# Designing a minibinder for a lipocalin-like protein

A loop phenylalanine, next to an arginine, marks the binding site on this lipocalin-like domain-containing protein from Dyadobacter. Every structure and binding effect described here is computed, not measured.

Target: MKRLLLTLSVFAIGYLTVPAAHAQNITGTWKMSSAVLEESNGKKSDTHQDQLKNMPCASTITYTFKPDGTLVTNAPDCKNLKAIIESQNGKTTWKQNGNKVTITTTDTRFPAQVYSVSVTGNTMTWYFGYADNPKTANPTKAKSLVTVYKKI

Starting 75-residue minibinder: MSIEKIIKELLKSAKGDPNRNSFAFLAVQLVQEYEKENNIPLTEEEYQELAAKVYDKVLDIYSDIQAILFEEEEK

A model of the two together, with the target as the first chain:
Amino acid sequence: MKRLLLTLSVFAIGYLTVPAAHAQNITGTWKMSSAVLEESNGKKSDTHQDQLKNMPCASTITYTFKPDGTLVTNAPDCKNLKAIIESQNGKTTWKQNGNKVTITTTDTRFPAQVYSVSVTGNTMTWYFGYADNPKTANPTKAKSLVTVYKKI
Amino acid sequence: MSIEKIIKELLKSAKGDPNRNSFAFLAVQLVQEYEKENNIPLTEEEYQELAAKVYDKVLDIYSDIQAILFEEEEK
């Protein structure tokens, strides 16, 4: 009986080890710098550059991750987009667990989205992988979308 | 923008572009094509109202396509 209790005590100590991943501070106001889609064949395309070619004012769109778990997007110079983009404010929340950020919206047409996020200085990188997002259809077998933000 | 280009943009989003802002961009482009094709310039208010309706329809179409494509992958 005493030897069994000692074995359980040693096992319980192992449960107190700290997690391997650390949370990155994503709060603040950011601008998108790139959004690179990688396809299964390794082909990459920057969809943010395409947006800027069509709407140069998109360079001033901001993304604010508030400490209260809300995501606020502003389009100050894109008058045609402003009403649409800003109408979604209050419907989108973020929740962080380690380096994983889950984006949830009240619009049921969209499943929750899970990103792996890293922050280095004023650069924040968001990785969307299909392995982490099984409710998102992937008929073309794309690998990932990698979005880079710069802090303002 | 032709219907083929519209479908290609929706399927580009289905390739795992989780950025819903791309649908707002598409909606605005569709309204711009409507103005051009009909030679009827919209006021700012008319434009914003039409663009919001188009945006909601773009999201519905994408959601329907996404559901169909997801079901086909599981079979």
């Amino acid at each position: 009986m005493k030897r069994l209790l000692l074995t359980l005590s040693v096992f319980a100590i192992g449960y107190l080890t700290v997690p391997a991943a650390h949370a990155q501070n994503i709060t603040g106001t950011w601008k998108m710098s790139s959004a690179v889609l990688e396809e299964s064949n390794g082909k990459k395309s920057d969809t943010h550059q395409d947006q800027l070619k069509n709407m140069p004012c998109a360079s001033t769109i901001t993304y604010t991750f508030k400490p209260d778990g809300t995501l606020v997007t502003n389009a100050p110079d894109c008058k045609n987009l402003k009403a649409i983009i800003e109408s979604q404010n209050g419907k989108t929340t973020w929740k962080q667990n380690g380096n994983k950020v889950t984006i949830t919206t009240t619009d049921t047409r969209f499943p929750a989205q899970v990103y792996s996020v890293s922050v280095t200085g004023n650069t924040m990188t968001w990785y969307f992988g299909y392995a982490d997002n099984p409710k998102t259809a992937n008929p073309t077998k794309a690998k990932s979308l990698v979005t880079v933000y710069k802090k303002i | 923008m032709s219907i083929e280009k519209i479908i290609k943009e929706l399927l580009k989003s289905a390739k795992g572009d989780p950025n819903r802002n791309s649908f707002a961009f598409l909606a605005v482009q569709l309204v711009q094509e409507y103005e051009k094709e009909n030679n009827i310039p919209l006021t700012e208010e008319e434009y914003q109202e039409l663009a919001a309706k188009v945006y909601d329809k773009v999201l519905d179409i994408y959601s329907d396509i996404q559901a169909i494509l997801f079901e086909e992958e599981e079979k």

Each mutant is built from and compared with the incumbent, the best design so far. Swapped residues always belong to the binder, and the partners they touch belong to the target.

## Mutant 1

Is predicted binding preserved with P18N, R20L, Y47F and A52L? In the binder's loop, P18 grazes target Q113 and Y115, while R20 hydrogen-bonds to Q88 and T105. In helix 3, Y47 touches N80 and A52 grazes I84.

Prediction: preserved and greatly improved. This becomes the incumbent. N18 hydrogen-bonds to Y149, L20 nestles against I61, T73, L81 and I85, F47 keeps N80, and L52 covers A83 and I84. Burying more nonpolar surface probably helps, though no swap is isolated.

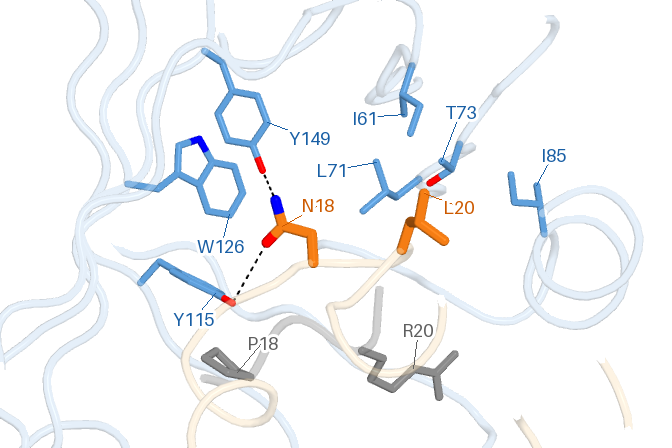
P18N and R20L near target I61, I85 and Y149, with old side chains gray, new ones orange and target residues blue. Dashes in these pictures mark polar contacts in a single prediction; only those that persist from model to model count as bonds in the text.

## Mutant 2

True or false: E9M with N19S would boost predicted affinity? E9, in helix 1, has no lasting partner; loop residue N19 hydrogen-bonds to target T73, N89 and T92.

Prediction: false; affinity stays about level, and the incumbent stands. M9 also lacks a partner, and S19 only brushes Q113. New hydrogen bonds from neighboring loop residues may offset those lost.

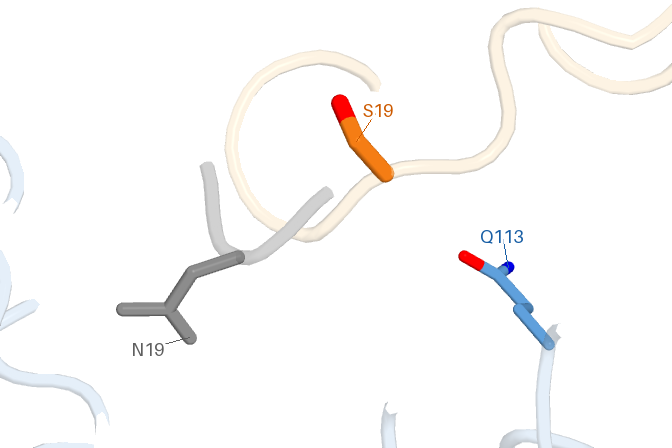
N19S beside target Q113.

## Mutant 3

Is the binder predicted to bind better or worse after A24I, Q32S, Q48W and D60W? In helix 2, A24 rests on target I84 and Q32 grazes N80. Q48 hydrogen-bonds to K79's backbone, and D60 forms a salt bridge with R109.

Prediction: far worse. No reliable pose emerges, so crowding at position 24 and the lost charge pair remain guesses.

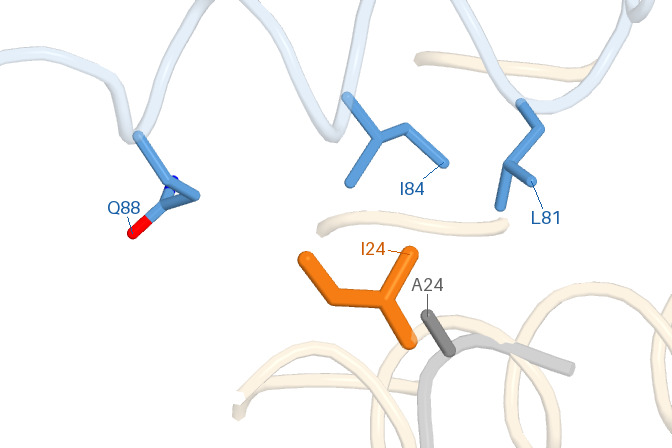
A24I with target L81, I84 and Q88.

## Mutant 4

What outcome is expected from F25Y, Y55F, D60P and E73D? Helix 2's F25 lies against target Q51, M55, A58 and L81. Along helix 3, Y55 touches I84 and Q88, D60 pairs with R109, and E73 skims A137 to P139.

Prediction: severely impaired binding, with no dependable pose. Proline could disrupt helix 3 while also removing a salt bridge.

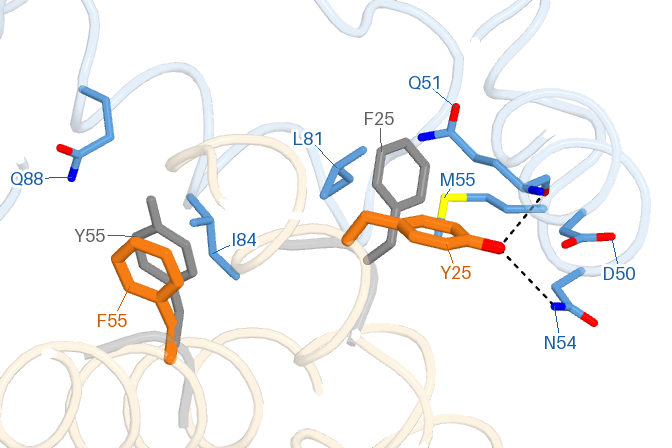
F25Y and Y55F with target M55, L81, I84 and Q88.

## Mutant 5

Is the mutant with F25M, Q48N, Y55L and E73P expected to keep, gain or lose binding? F25 and Y55 cover the target's helices, Q48 reaches K79 and K82, and E73 makes only glancing contact.

Prediction: likely a large loss. The binder moves, M25 misses A58, and N48 trades its partners for A83. L55 retains I84 and Q88; P73 touches nothing consistently. Smaller side chains may fill this surface less well.

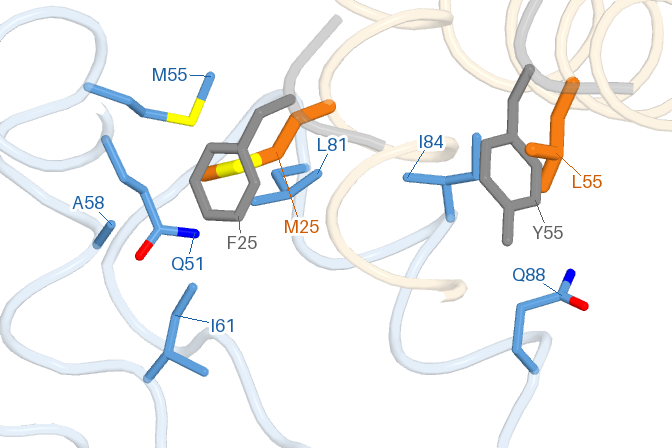
F25M and Y55L with target M55, A58, I84 and Q88.

## Mutant 6

Does modelled binding survive L20I, F25W, A27E and Q66M? L20 and F25 occupy hydrophobic surface around target L81, A27 grazes I84, and Q66 touches A137.

Prediction: no, it falls sharply, and no pose is trustworthy. Tryptophan may be too large, or glutamate unwelcome beside nonpolar I84.

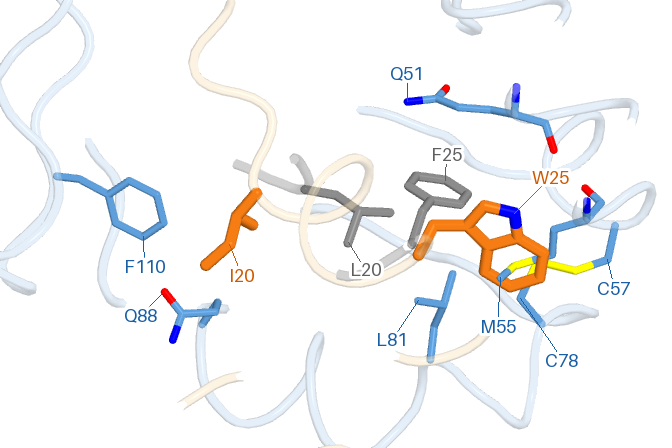
F25W and L20I, laid onto the earlier pose, with target M55, L81 and F110.

## Mutant 7

True or false: E44Y, F47N, A51R and Y62I would raise computed affinity? In helix 3, E44 touches target K79, F47 touches N80, A51 grazes N80 and I84, and Y62 grazes R109 and P111.

Prediction: false; affinity drops steeply. In a shifted pose, R51 hydrogen-bonds to N80, but Y44 barely reaches K79, and N47 and I62 lose contact. The new bond apparently cannot replace the lost packing.

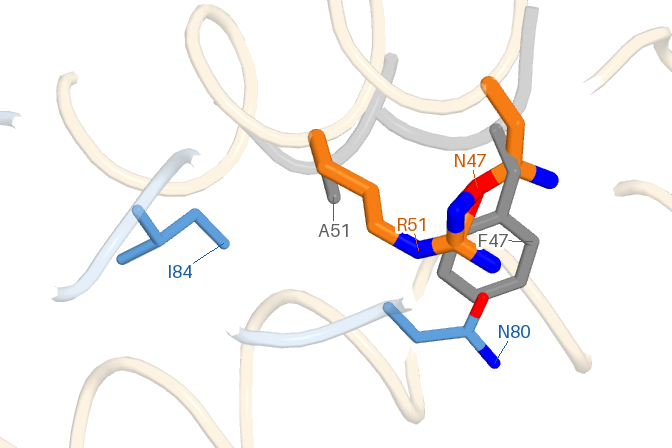
A51R and F47N with target N80 and I84.

## Mutant 8

Is predicted binding stronger or weaker after K12E, K15R, A24G and L69Y? Respectively, the old residues touch target L37, Y130, I84 and P139.

Prediction: neither, it should be similar; the incumbent stays. R15 spans L37 and Y130, and Y69 hydrogen-bonds to N138's backbone, while E12 and G24 make only faint contact. Gains and losses may cancel.

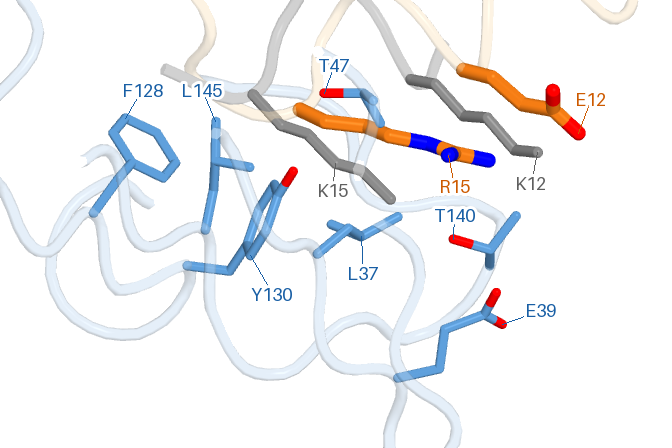
K15R and K12E with target L37, Y130 and T140.

## Mutant 9

How should D17L with F70L compare with the incumbent? Loop residue D17 skims target Q51, Q113, Y115 and L145; F70, late in helix 3, leans on K135.

Prediction: likely comparable, so neither swap is kept. The pose changes, L17 finds no stable partner, and L70 touches K135 and A137. Leucine seems an adequate substitute for the ring.

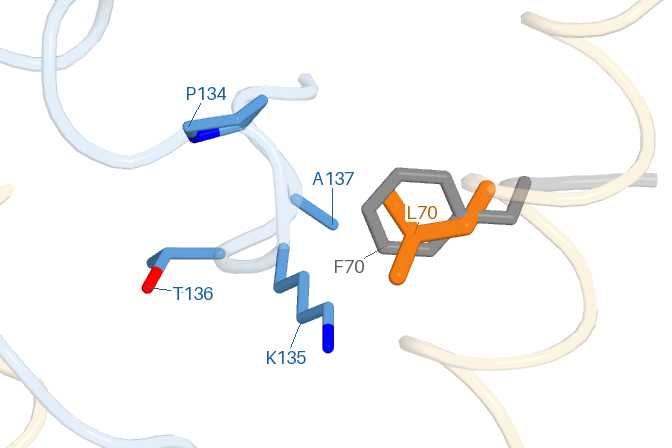
F70L with target K135 and A137.

## Mutant 10

With L20A, S22A, F25Y and Q32L, is the design expected to keep, gain or lose binding? L20 and F25 both lie against target L81, while S22 grazes Q51 and Q32 grazes N80.

Prediction: likely to lose binding. The binder repositions, A20 touches only F110, and A22 and L32 lack partners. Y25 hydrogen-bonds to Q51 but leaves A58. Vacating leucine's hydrophobic site is a plausible cost.

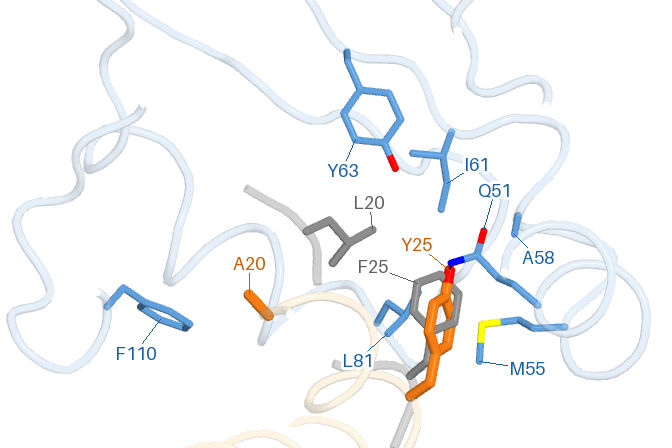
F25Y and L20A with target Q51, M55, L81 and F110.

## Mutant 11

Is computed binding preserved with Q48F and E73R? Q48 hydrogen-bonds to target K79's backbone and touches K82; E73 skims the loop around N138.

Prediction: no, it is reduced. With the binder displaced, F48 settles on A83 and I84, and R73 hydrogen-bonds to P134's backbone. Glutamine's bond may help hold helix 3 in place.

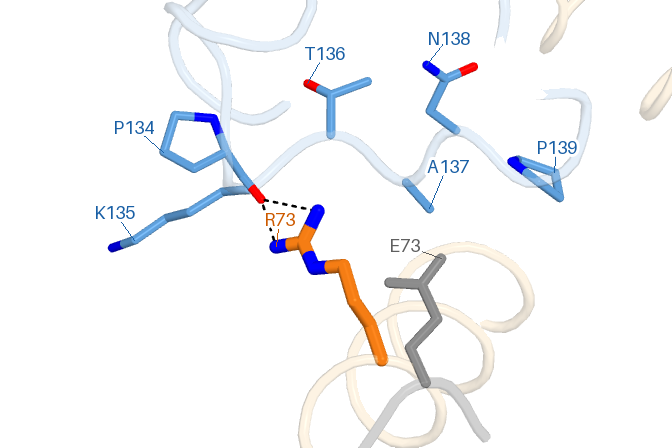
E73R with target P134 through P139.

## Mutant 12

True or false: A24V with D56E would strengthen modelled binding? A24 faces target I84, and helix 3's D56 holds R109 through a salt bridge and a backbone hydrogen bond.

Prediction: false; binding weakens greatly. V24 adds I85, while E56 keeps the salt bridge but loses the backbone bond. Both side chains grow, perhaps upsetting a close fit.

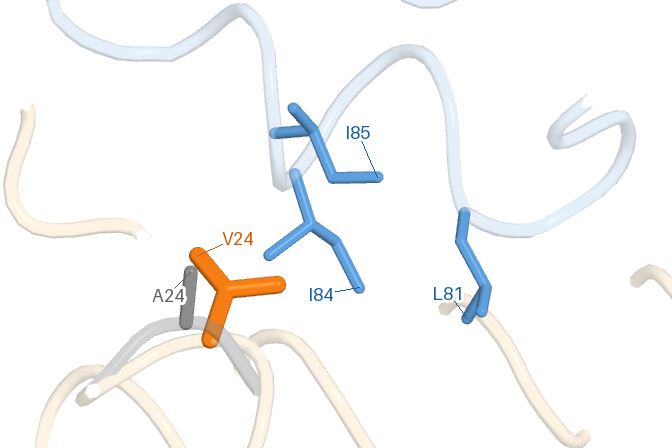
A24V with target L81, I84 and I85.

## Mutant 13

Does predicted affinity rise or fall after D17K, L20V, F23H and Q48D? D17 makes light contacts, L20 lies against target L81 and I85, helix 2's F23 meets F110, and Q48 bonds to K79.

Prediction: it falls a long way. In an altered pose, K17 touches T47, V20 moves to Q88 and F110, H23 keeps F110, and D48 touches A83. Losing both leucine's burial and glutamine's bond could explain it.

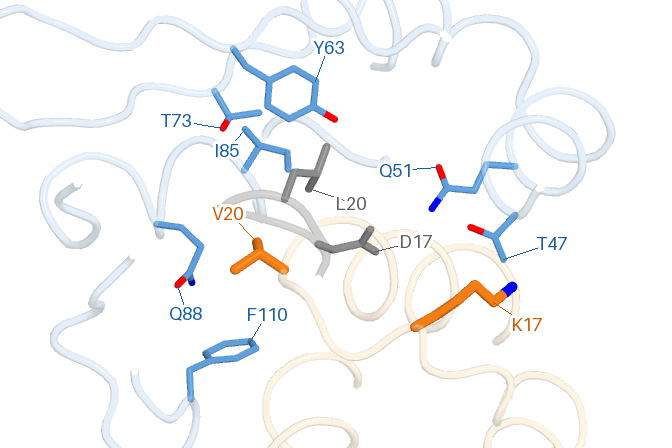
L20V and D17K with target T47, Q88 and F110.

## Mutant 14

What is expected of K15W, Q48L, L59D and E73M? K15 rests on target Y130, Q48 bonds to K79, helix 3's L59 lies across R109 and F110, and E73 is peripheral.

Prediction: heavily impaired binding, without a credible pose. Aspartate may be a poor neighbor for F110's ring, though any swap could contribute.

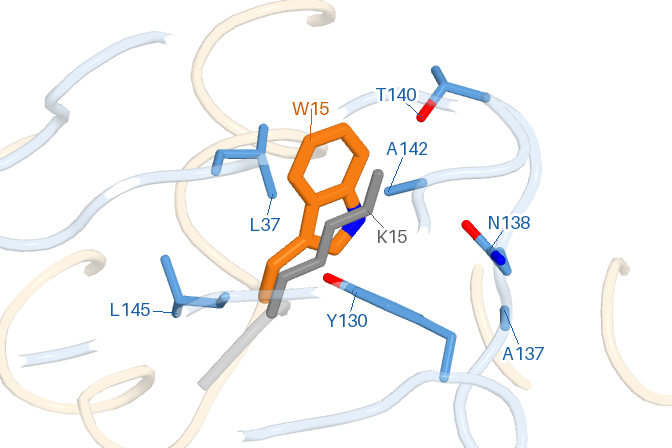
K15W with target L37, Y130 and T140.

## Mutant 15

Is the mutant with G16V and N21M expected to keep, gain or lose binding? Loop residue G16 makes a backbone hydrogen bond to target Y115; N21, starting helix 2, touches F110.

Prediction: likely to gain binding, and both swaps enter the new incumbent. V16 keeps that bond, adds another to Q113 and touches F110. M21 reaches Y63, T73, L81 and I85, largely taking over from L20, which turns to F110. Fuller hydrophobic coverage is the probable benefit.

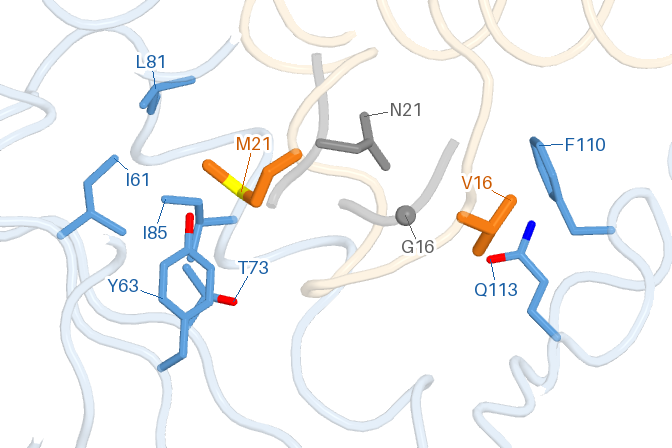
G16V and N21M with target Y63, L81, I85, F110 and Q113.

## Mutant 16

Does predicted binding hold up with K15N and M21A? K15 rests on target Y130, and M21 fills the hollow by Y63, L81 and I85.

Prediction: no, it declines. N15 merely brushes L37 and Y130, and A21 scarcely reaches Y63. This suggests methionine's reach matters, although lysine is lost too.

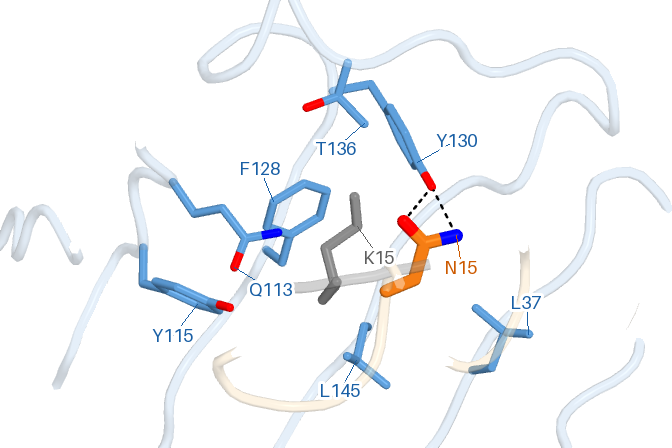
K15N with target L37 and Y130.

## Mutant 17

True or false: L11Y, L20H, F47S and S63E would boost computed affinity? Respectively, the old residues touch target P139, F110, N80 and R109.

Prediction: false; affinity goes far down. The binder shifts, Y11 disengages, H20 touches Q88 and F110, and S47 barely meets N80. E63 touches R109 without forming a salt bridge. Lost nonpolar packing is a likely cause.

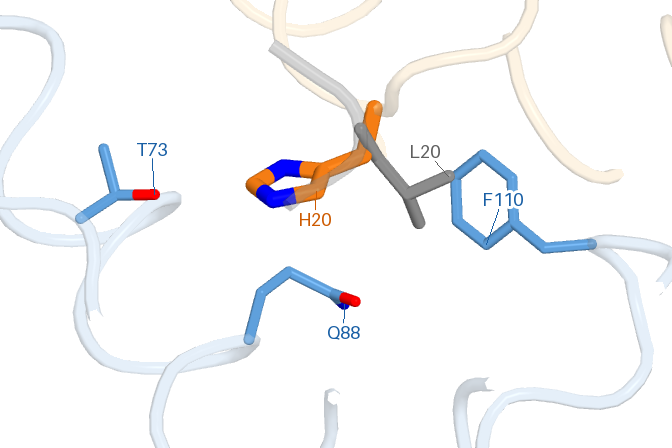
L20H with target T73, Q88 and F110.

## Mutant 18

Would modelled binding be tighter or looser after D17L and L69I? D17 now touches target Y115, and L69 covers A137 and P139.

Prediction: neither; it is similar, and the incumbent remains. The pose adjusts, with L17 reaching P139 as I69 withdraws to graze A137, so one may compensate for the other.

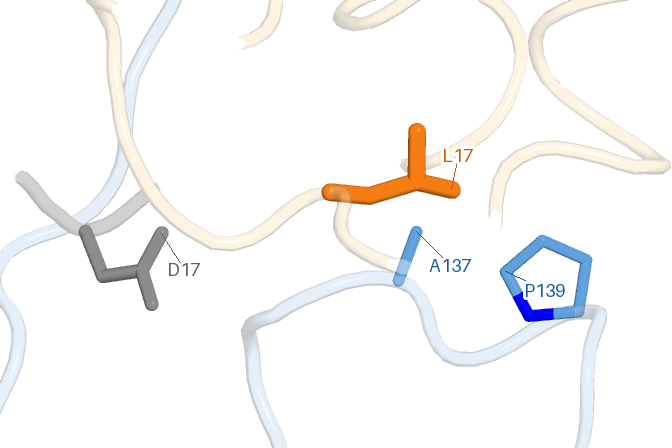
D17L with target A137 and P139.

## Mutant 19

How should V16T, Y62K, S63Y and F70W compare with the incumbent? V16 touches target F110 and bonds to Q113 and Y115; Y62 touches F110, S63 touches R109, and F70 touches K135.

Prediction: likely impaired. The helix 3 replacements keep their partners, but the pose moves and T16 relocates to L37 and Y130. Losing valine's contacts may be responsible.

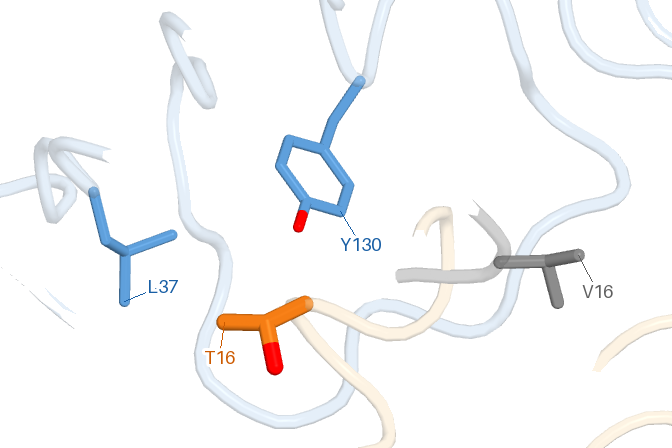
V16T with target L37 and Y130.

## The final design

Mutant 15 is the overall best, carrying G16V, P18N, R20L, N21M, Y47F and A52L. Its modelled interface is confident, and it is predicted to bind far better than the start.

Final sequence: MSIEKIIKELLKSAKVDNNLMSFAFLAVQLVQEYEKENNIPLTEEEFQELALKVYDKVLDIYSDIQAILFEEEEK

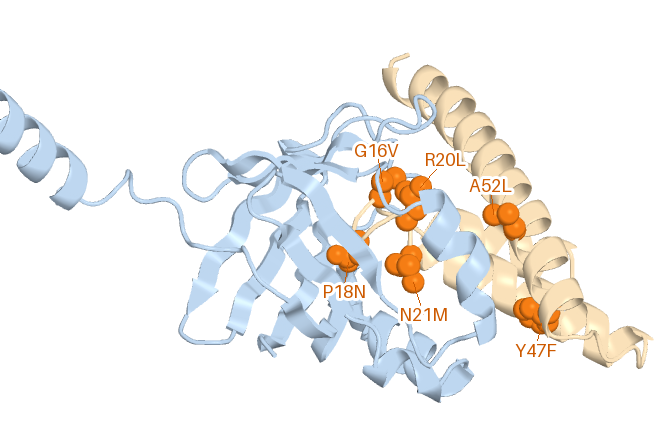
The final complex, target pale blue and binder pale orange, with side chains changed from the start as orange spheres.

## What this target wants

The predictions favor hydrophobic side chains on the central surface: binder M21 against target Y63, L81 and I85, F25 against M55 and A58, and L52 and Y55 over I84. Binder V16, L20, F23, L59 and Y62 surround target F110.

They also favor polar groups with suitable reach: binder N18 to target Y149, Q48 to K79's backbone, and D56 and D60 to R109. Binder positions 17, 69 and 70 appear more forgiving.

The predictions discourage enlarging binder A24, replacing F25 or Q48, shrinking M21 or F47, and removing the aspartates facing target R109. Because swaps always come in groups, each preference is an inference.